A tyrosine on a helix, with strand residues close by, was the landmark of the site modelled here. The target was a cytoplasmic protein from a Planctomycetota bacterium, possibly just one domain of it, and the binder was a nanobody. All structures were computed, and every binding change reflects how a structure prediction model scored the variant's interface, with nothing measured.

Target: MSGRGLSEACPVQPIGGSPIIEYPTDWSYTLLGWDEAEIRAAVGEIIPTTEHTLCFSHRSKRGTYCSLELVIEVVTEEERLDLYTRLGEHEAIRMVL

Starting nanobody: EVQLVESGGGLVQPGGSLRLSCAASGVTFSTSDMGWFRQAPGKGREFVATHQLLRYSSRTNYADSVKGRFTISRDNAGNSVYLQMNSLRAEDTAVYYCLFVDPRRASGGSPAPYWGQGTQVTVSS

Predicted starting complex, target first:
Amino acid sequence: MSGRGLSEACPVQPIGGSPIIEYPTDWSYTLLGWDEAEIRAAVGEIIPTTEHTLCFSHRSKRGTYCSLELVIEVVTEEERLDLYTRLGEHEAIRMVL
Amino acid sequence: EVQLVESGGGLVQPGGSLRLSCAASGVTFSTSDMGWFRQAPGKGREFVATHQLLRYSSRTNYADSVKGRFTISRDNAGNSVYLQMNSLRAEDTAVYYCLFVDPRRASGGSPAPYWGQGTQVTVSS
Repeated sequence: MSGRGLSEACPVQPIGGSPIIEYPTDWSYTLLGWDEAEIRAAVGEIIPTTEHTLCFSHRSKRGTYCSLELVIEVVTEEERLDLYTRLGEHEAIRMVL
Repeated sequence: EVQLVESGGGLVQPGGSLRLSCAASGVTFSTSDMGWFRQAPGKGREFVATHQLLRYSSRTNYADSVKGRFTISRDNAGNSVYLQMNSLRAEDTAVYYCLFVDPRRASGGSPAPYWGQGTQVTVSS
């Protein structure tokens, strides 16, 4: 089962690429924030109908932040950069990597 | 080639201050998000502070353990990001890494974050 915001452990995969990005392509965003559930809710608000994989990646030693990996197909560079901005602007997401 | 060089670390007594600097080259500094992470021996990297660009403004974020003591700032003209650290405590001892994310630069199917080499901060009584 691949993710529409469902929780699952991140597969360890290299996402292939080249110096020139050819669209459409799968793209990976690392989402840092304080609360996994709030990050997942934020992704659901931003991309409610688009197929994606969202999995837990890391929680800090003191549990003060966590990271999730969002993998989603992007069709254009404009879409990719717009999504980066929209994810980063959401209050649940402290940084997009 | 992207290069990030941290400086300003050192040995300081509890309650003291340090200012870390991270100079960047080979990047579009004015469109990038930036941050500081730290790593104590034998531990994973830990979020400290970020400076994010928003559509019409910017936002800073801090780990709870450093709020009120640390301040991140950026200098686009000098291609640098800073971390002012006040009221230092023994638990702040770590290697501090600057982080730079330029969403327009990409490799391997993701925006590859660029990390500096690190600068040691030691807080010892």

Numbering is sequential along each chain, not by an antibody scheme. At the start, that tyrosine, target Y84, hydrogen-bonded to binder D33 and lay against binder V101 and P103. The nanobody's CDR3 also reached the target's W27, S28 and L97, while its framework met L32, Y65, R94 and M95. Each step modified the reference, meaning the best design so far.

## Step 1: G35R, R104I, G109A, S110P

Together, G35R, R104I, G109A and S110P gave a large predicted loss, and the model could not place the binder reliably. Binder G35 had grazed target M95, R104 had rested on target L81, and G109 and S110 had run along target S28, with G109 bonded backbone to backbone. A bulky arginine near M95 or a proline beside that bond could have been disruptive, but neither was tested alone.

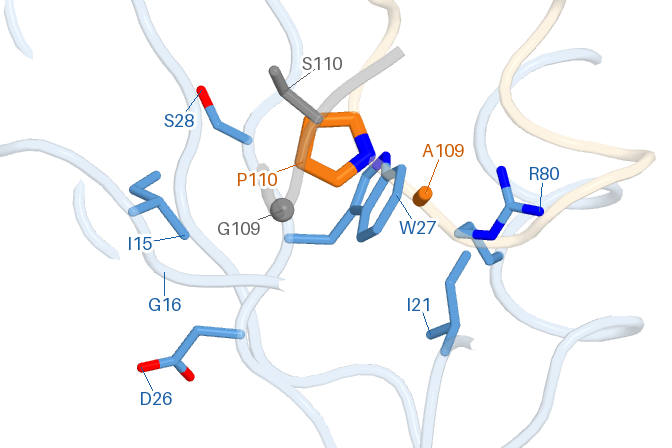
G109A and S110P overlaid on the reference pose near target D26, W27 and S28, with old side chains gray, new ones orange and target residues blue. The close-ups each come from a single predicted structure, whose polar contacts are dashed; the text counts only contacts that most of the models share.

## Step 2: Q52H, R59Y, S110A, P113K

The combination of Q52H, R59Y, S110A and P113K was superior by the score and became the reference. Binder Q52 had hydrogen-bonded to the backbone of target R94, whereas histidine lay against Y84 and G88 on the target's helix. Binder position 59 gave up a hydrogen bond to the G88 backbone for a light touch, and A110 kept serine's contact with target S28.

Binder K113 reached target L97, which proline had not, and binder P111 now met Y84. Added packing around Y84 and L97 may have outweighed the lost hydrogen bonds, though the credit belongs to the set.

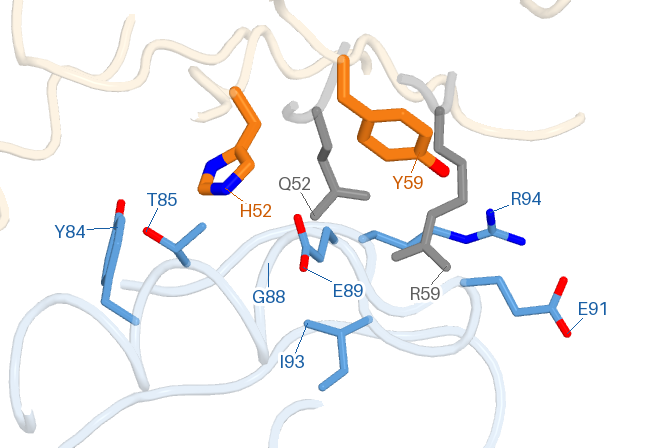
Q52H and R59Y with target Y84, G88, E89 and R94.

## Step 3: T50S, L99P, R104S

Predicted binding was sharply reduced by T50S, L99P and R104S, leaving no dependable pose. Binder T50 and L99 had both covered target M95, and R104 had lain on target L81. All three replacements offered less side chain to pack with, and proline may also have distorted the base of CDR3.

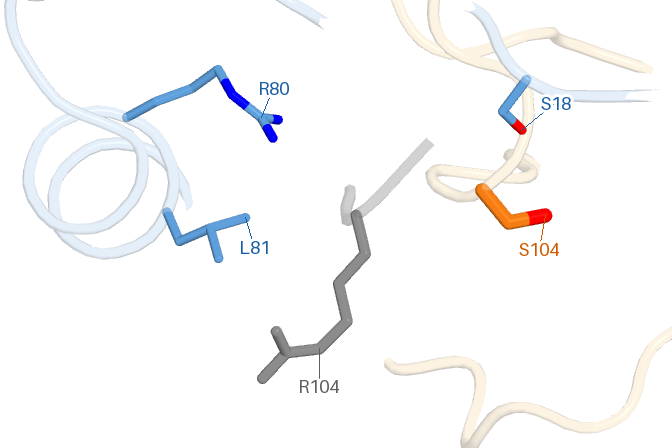
R104S overlaid on the reference pose near target R80 and L81.

## Step 4: V101K

V101K alone was predicted to be strongly deleterious. Binder V101 had packed against target Y84 and L97, and with lysine there the model settled on no clear complex. A long, charged side chain was probably a poor fit for this largely nonpolar spot.

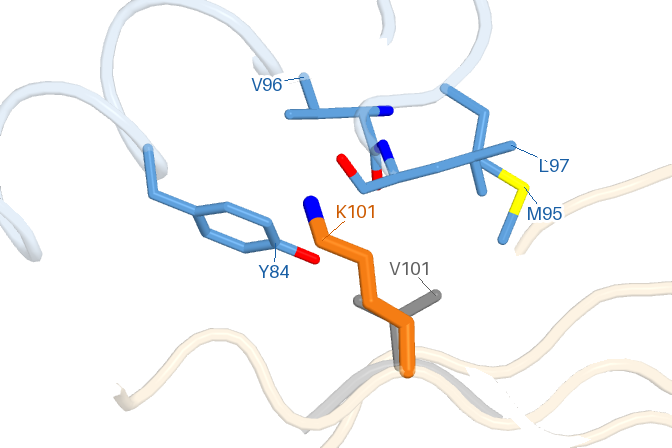
V101K overlaid on the reference pose among target Y84, M95, V96 and L97.

## Step 5: G108D

G108D was predicted to be neutral and was not kept. Neither glycine nor aspartate at this CDR3 position held a lasting contact with the target, so the added charge apparently had little to act on.

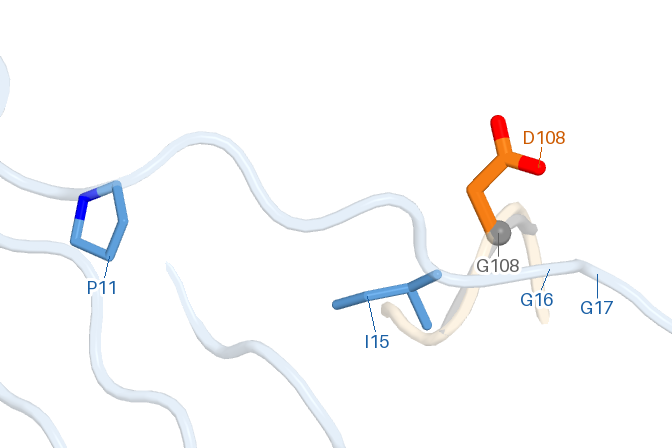
G108D with target P11, I15, G16 and G17.

## Step 6: V101L

The calculation heavily disfavored V101L. Leucine preserved the hydrophobic character of the valine that had met target Y84 and L97, yet the pose became uncertain, as it had with lysine. Both replacements are longer and lack valine's branch next to the backbone, which suggested that size and shape mattered here, and hydrophobicity alone was not enough.

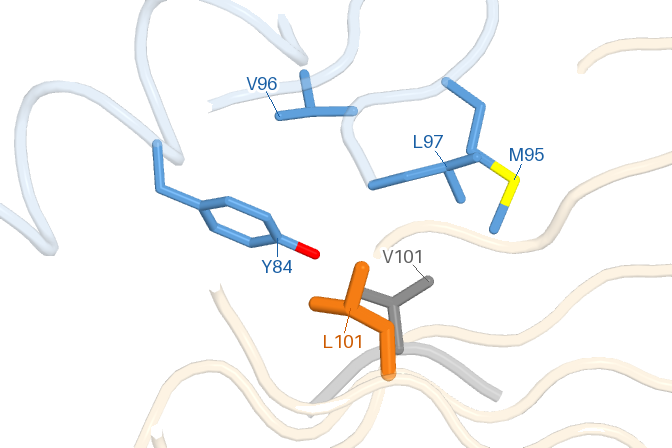
V101L with target Y84, M95, V96 and L97.

## Step 7: S107P, G108S, Y114L

With S107P, G108S and Y114L, the design was far inferior by the score and had no trustworthy pose. None of the three original binder residues had consistently touched the target, so their contacts did not explain the result. An altered CDR3 shape was one possibility.

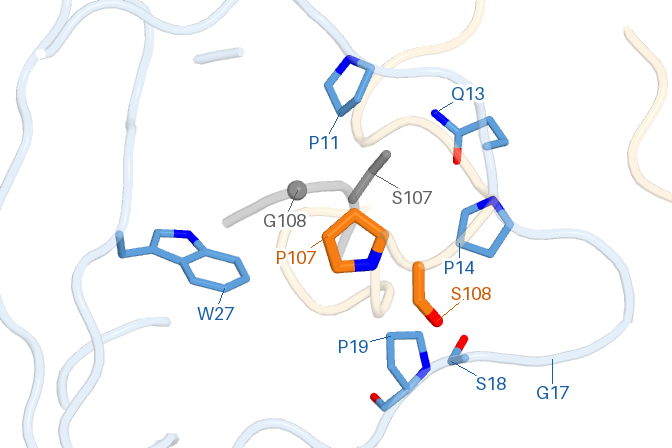
S107P and G108S overlaid on the reference pose near target P14, S18, P19 and W27.

## Step 8: D33G, G108Q, A110P

D33G, G108Q and A110P produced a steep predicted loss, with the binder's placement unresolved. Glycine removed the side chain through which binder D33 had bonded to and packed against target Y84. Proline replaced the alanine lying on target S28, while binder position 108 had had no regular partner. Either of the first two effects could have contributed.

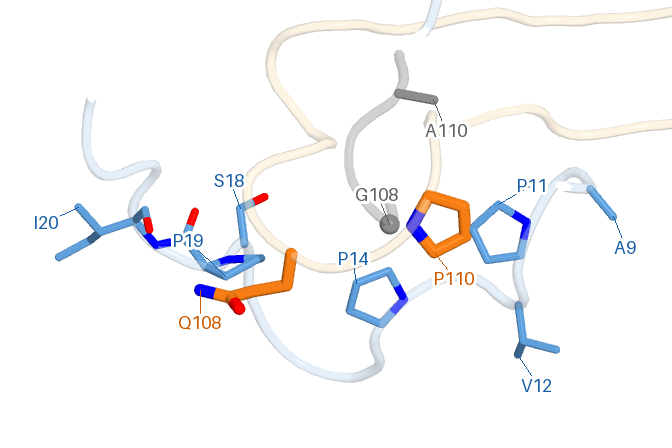
G108Q and A110P overlaid on the reference pose near target P11, P14, S18 and P19.

## Step 9: D33E, R104P, G108A

The set D33E, R104P and G108A was also predicted to be highly deleterious, and no convincing complex emerged. Glutamate kept the charge of binder D33 but lengthened its reach, which might have spoiled the bond to target Y84. Proline at binder position 104 replaced the arginine resting on target L81 and constrained the loop. The effects could not be separated from each other or from that of G108A.

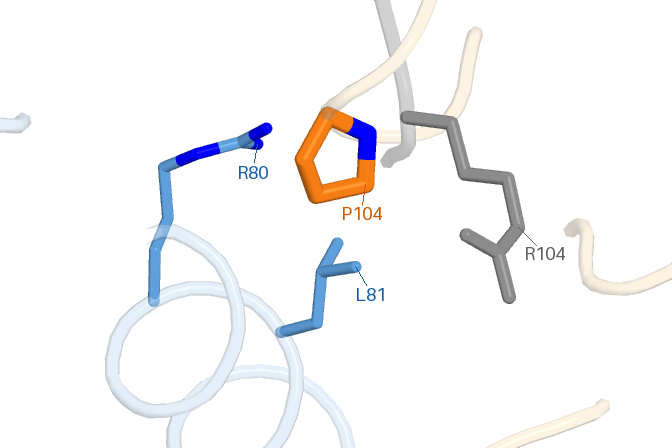
R104P overlaid on the reference pose beside target R80 and L81.

## Step 10: A112K

A112K reduced predicted binding. Neither residue at this CDR3 position made steady contact with the target, and binder N61 even gained a hydrogen bond to the backbone of target I93. The contacts left this loss unexplained.

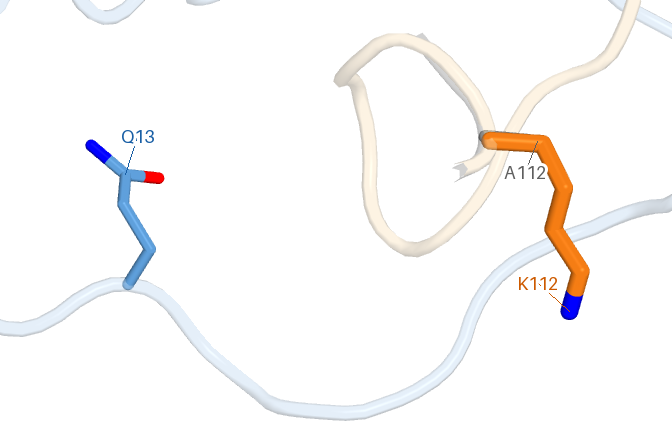
A112K near target Q13.

## Step 11: G35S, R104L, G108Y

G35S, R104L and G108Y were disfavored as a group. Locally little looked amiss: binder S35 sat more fully on target M95 than glycine had, L104 kept arginine's contact with target L81, and Y108 brushed target Q13 and P14.

Elsewhere, CDR2 contacts shifted. Binder L54 moved from target E89 to L81, S57 bonded to E89, and Y59 took up the packing on target G88 that H52 lost. Binder F47 also left target W34. This rearrangement may have cost more than the new contacts returned.

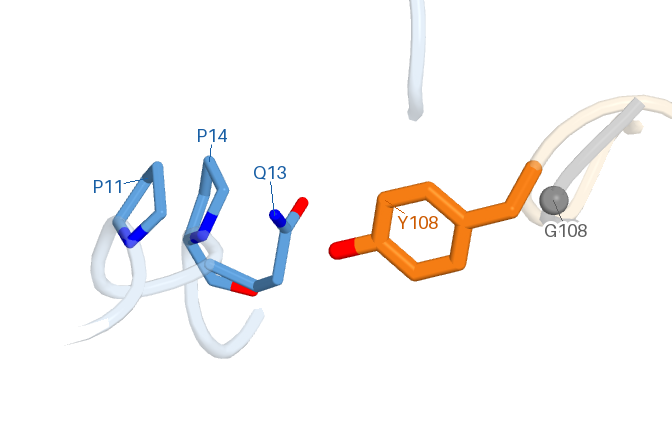
G108Y with target P11, Q13 and P14.

## Step 12: R105H

R105H brought a predicted loss. Arginine and histidine both only skimmed target W27, and the one contact to disappear was between binder F47 and target W34, in the framework. That offered no clear explanation.

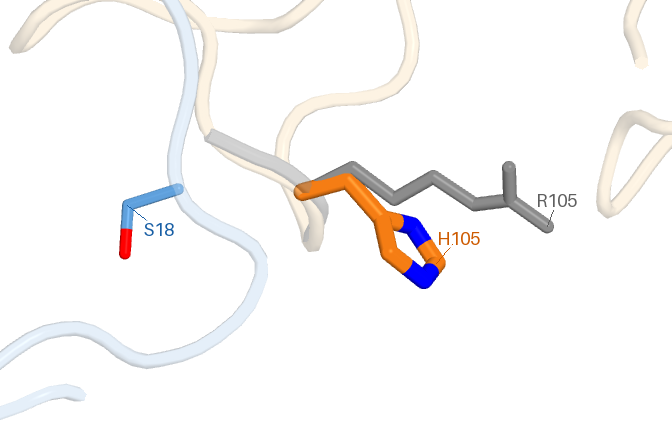
R105H near target S18.

## Step 13: L54G

L54G gave a predicted gain and was carried forward. The binder's leucine had packed on target E89, whereas glycine only grazed T85. Nearby, binder H52 gained packing on both those helix residues and a hydrogen bond to the T85 backbone. Removing the side chain seemed to let the histidine settle against the helix.

The contact between binder F47 and target W34 vanished here too, so losing it did not by itself mean a lower score.

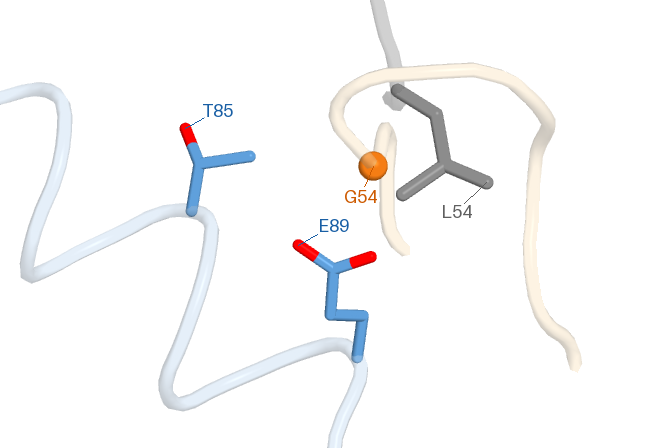
L54G beside target T85 and E89.

## Step 14: G54A, G108R, G109F

The variant carrying G54A, G108R and G109F was inferior by the score. Binder R108 packed on target I15, where glycine had only brushed G17. Binder F109 kept the backbone bond to target S28 and added packing on Q13, P14 and W27.

In CDR2, however, binder A54 lightly touched target E89 instead of T85, and H52 lost its packing on target Y84 and T85 along with its bond to the T85 backbone. The weaker hold on the helix plausibly outweighed the CDR3 additions, although it could not be pinned on alanine alone.

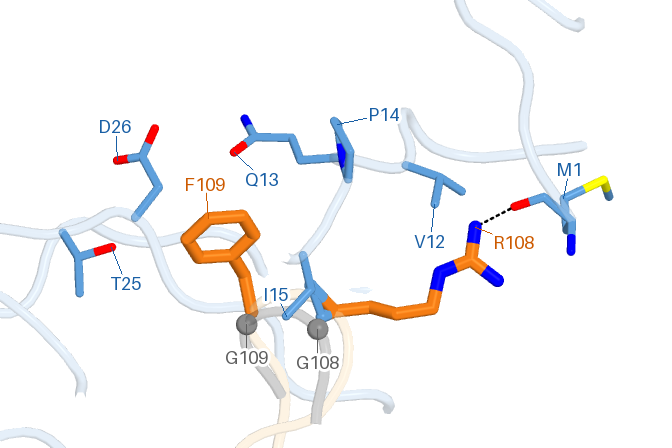
G109F and G108R with target Q13, P14, I15, T25 and D26.

## Step 15: D33R, T50R, L53I, Y59S

Predicted binding fell greatly with D33R, T50R, L53I and Y59S, and the model found no secure pose. Large cationic side chains replaced binder D33 at target Y84 and binder T50 at target M95, where they may have crowded the interface. Serine also removed the ring that by then lay on target E89, while binder L53 had had only marginal contact with target T85.

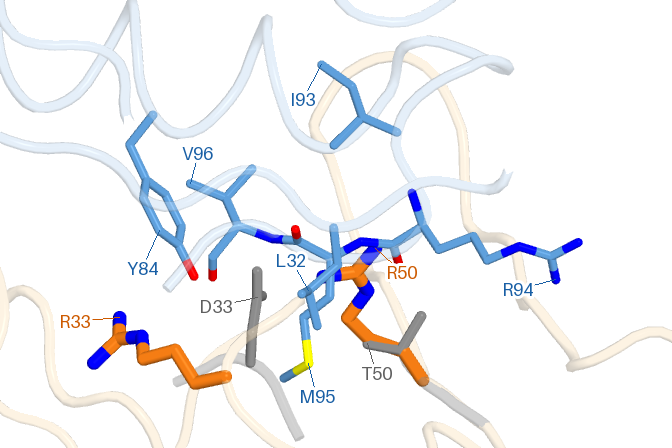
T50R and D33R overlaid on the reference pose near target L32, Y84, R94 and M95.

## Step 16: G109N

G109N was predicted to be beneficial and became the new reference. Like glycine, asparagine kept the backbone bond to target S28, but it also hydrogen-bonded to target T25 and the D26 backbone and packed against W27. A compact amide can both donate and accept hydrogen bonds, which likely suited this strand. Elsewhere, binder A110 lost its packing on S28, and binder F47 gained contact with target L32.

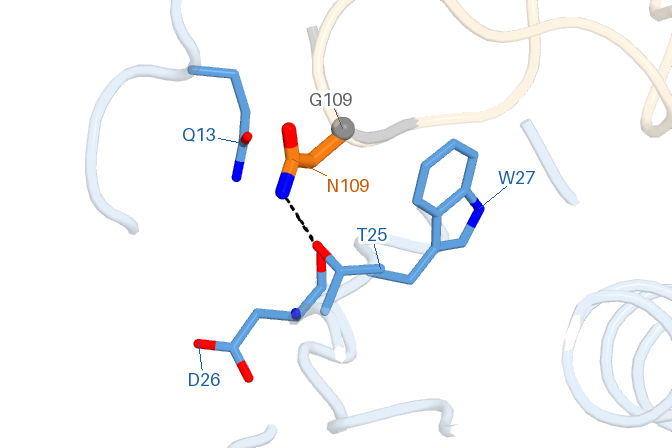
G109N with target Q13, T25, D26 and W27.

## Step 17: M34A

M34A left predicted binding essentially unchanged, so the reference stayed. Methionine and alanine at this binder position both made only glancing contact with target M95. A like-charge approach between binder K43 and target R62 disappeared without evident benefit.

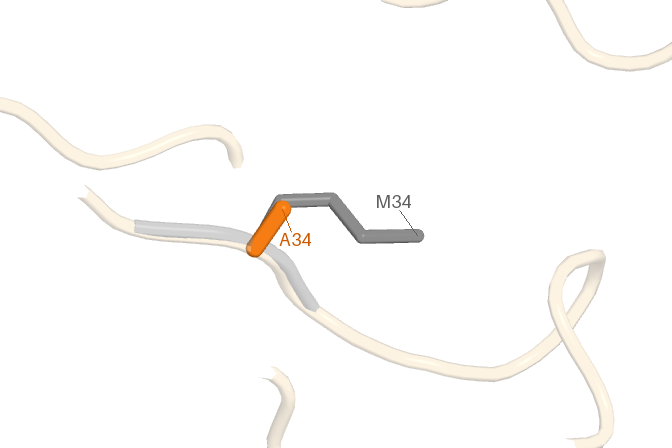
M34A, with the old binder overlaid on the new pose and no target residue near enough to draw.

## Step 18: M34A, T50G, A106R

Combined, M34A, T50G and A106R improved predicted binding, and all three were kept. Binder A106 had touched target I21 and W27. Arginine retained both contacts, added P19 and hydrogen-bonded to the backbone of target S18 and I20. Its long stem can lie along nonpolar residues while its tip donates bonds to backbone carbonyls.

Binder G50 gave up threonine's contact with target M95, A34 still just grazed M95, and binder V101 picked up packing on target L97. Since M34A alone had been neutral, A106R was the likeliest contributor, but it was never separated from T50G.

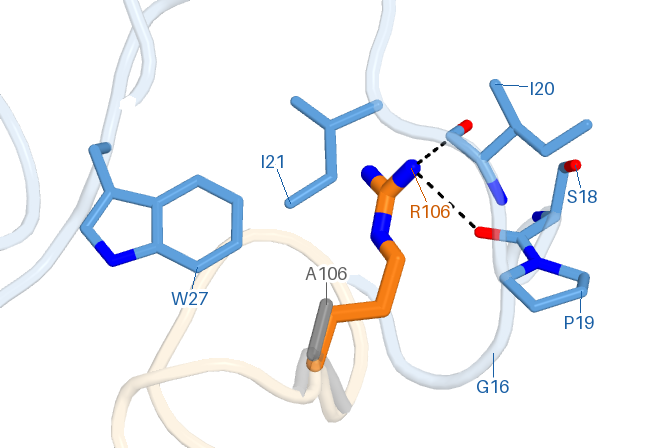
A106R with target S18, P19, I20, I21 and W27.

## What the predictions favor

The design from step 18 was the best overall, far superior to the start by the score and with a confidently modelled interface. It carried M34A, T50G, Q52H, L54G, R59Y, A106R, G109N, S110A and P113K.

Final nanobody: EVQLVESGGGLVQPGGSLRLSCAASGVTFSTSDAGWFRQAPGKGREFVAGHHLGRYSSYTNYADSVKGRFTISRDNAGNSVYLQMNSLRAEDTAVYYCLFVDPRRRSGNAPAKYWGQGTQVTVSS

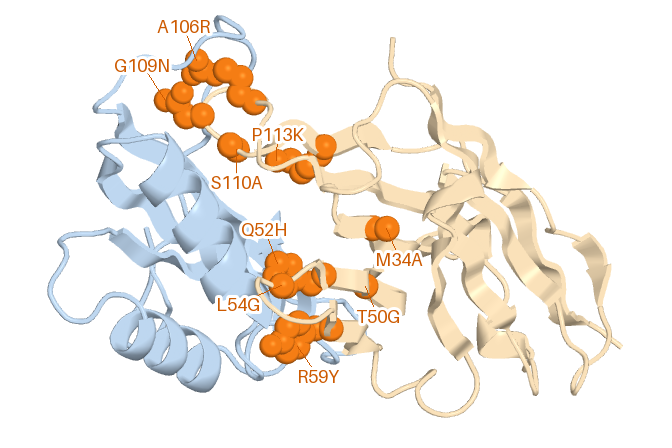
The final complex, with the target pale blue, the binder pale orange and side chains that differ from the start as orange spheres.

Around target Y84 and L97, the predictions favored a close fit, with compact valine at binder position 101. Binder D33 supplied a hydrogen bond to Y84, and P103, P111 and K113 completed the packing on this patch. Along the target's helix from Y84 to E89, the favored arrangement was histidine at binder position 52, with glycine at 54 apparently making room.

The target's D26 to S28 strand and S18 to I21 loop offered backbone groups beside nonpolar surface. They suited binder side chains able to bond and pack at once: asparagine at 109 and, less certainly, arginine at 106. Hydrophobic binder residues F37, F47 and L99 covered target M95, while binder D64 and R55 formed salt bridges with target R94 and D82, respectively, though none of these was tested alone.

The calculations argued against longer side chains at binder position 101, and against A112K and R105H for reasons the contacts did not reveal. Replacing binder D33 or adding prolines to CDR3 always accompanied large predicted losses, but only within combinations. Extra peripheral contacts were not favored when binder H52 lost part of its hold on the target's helix.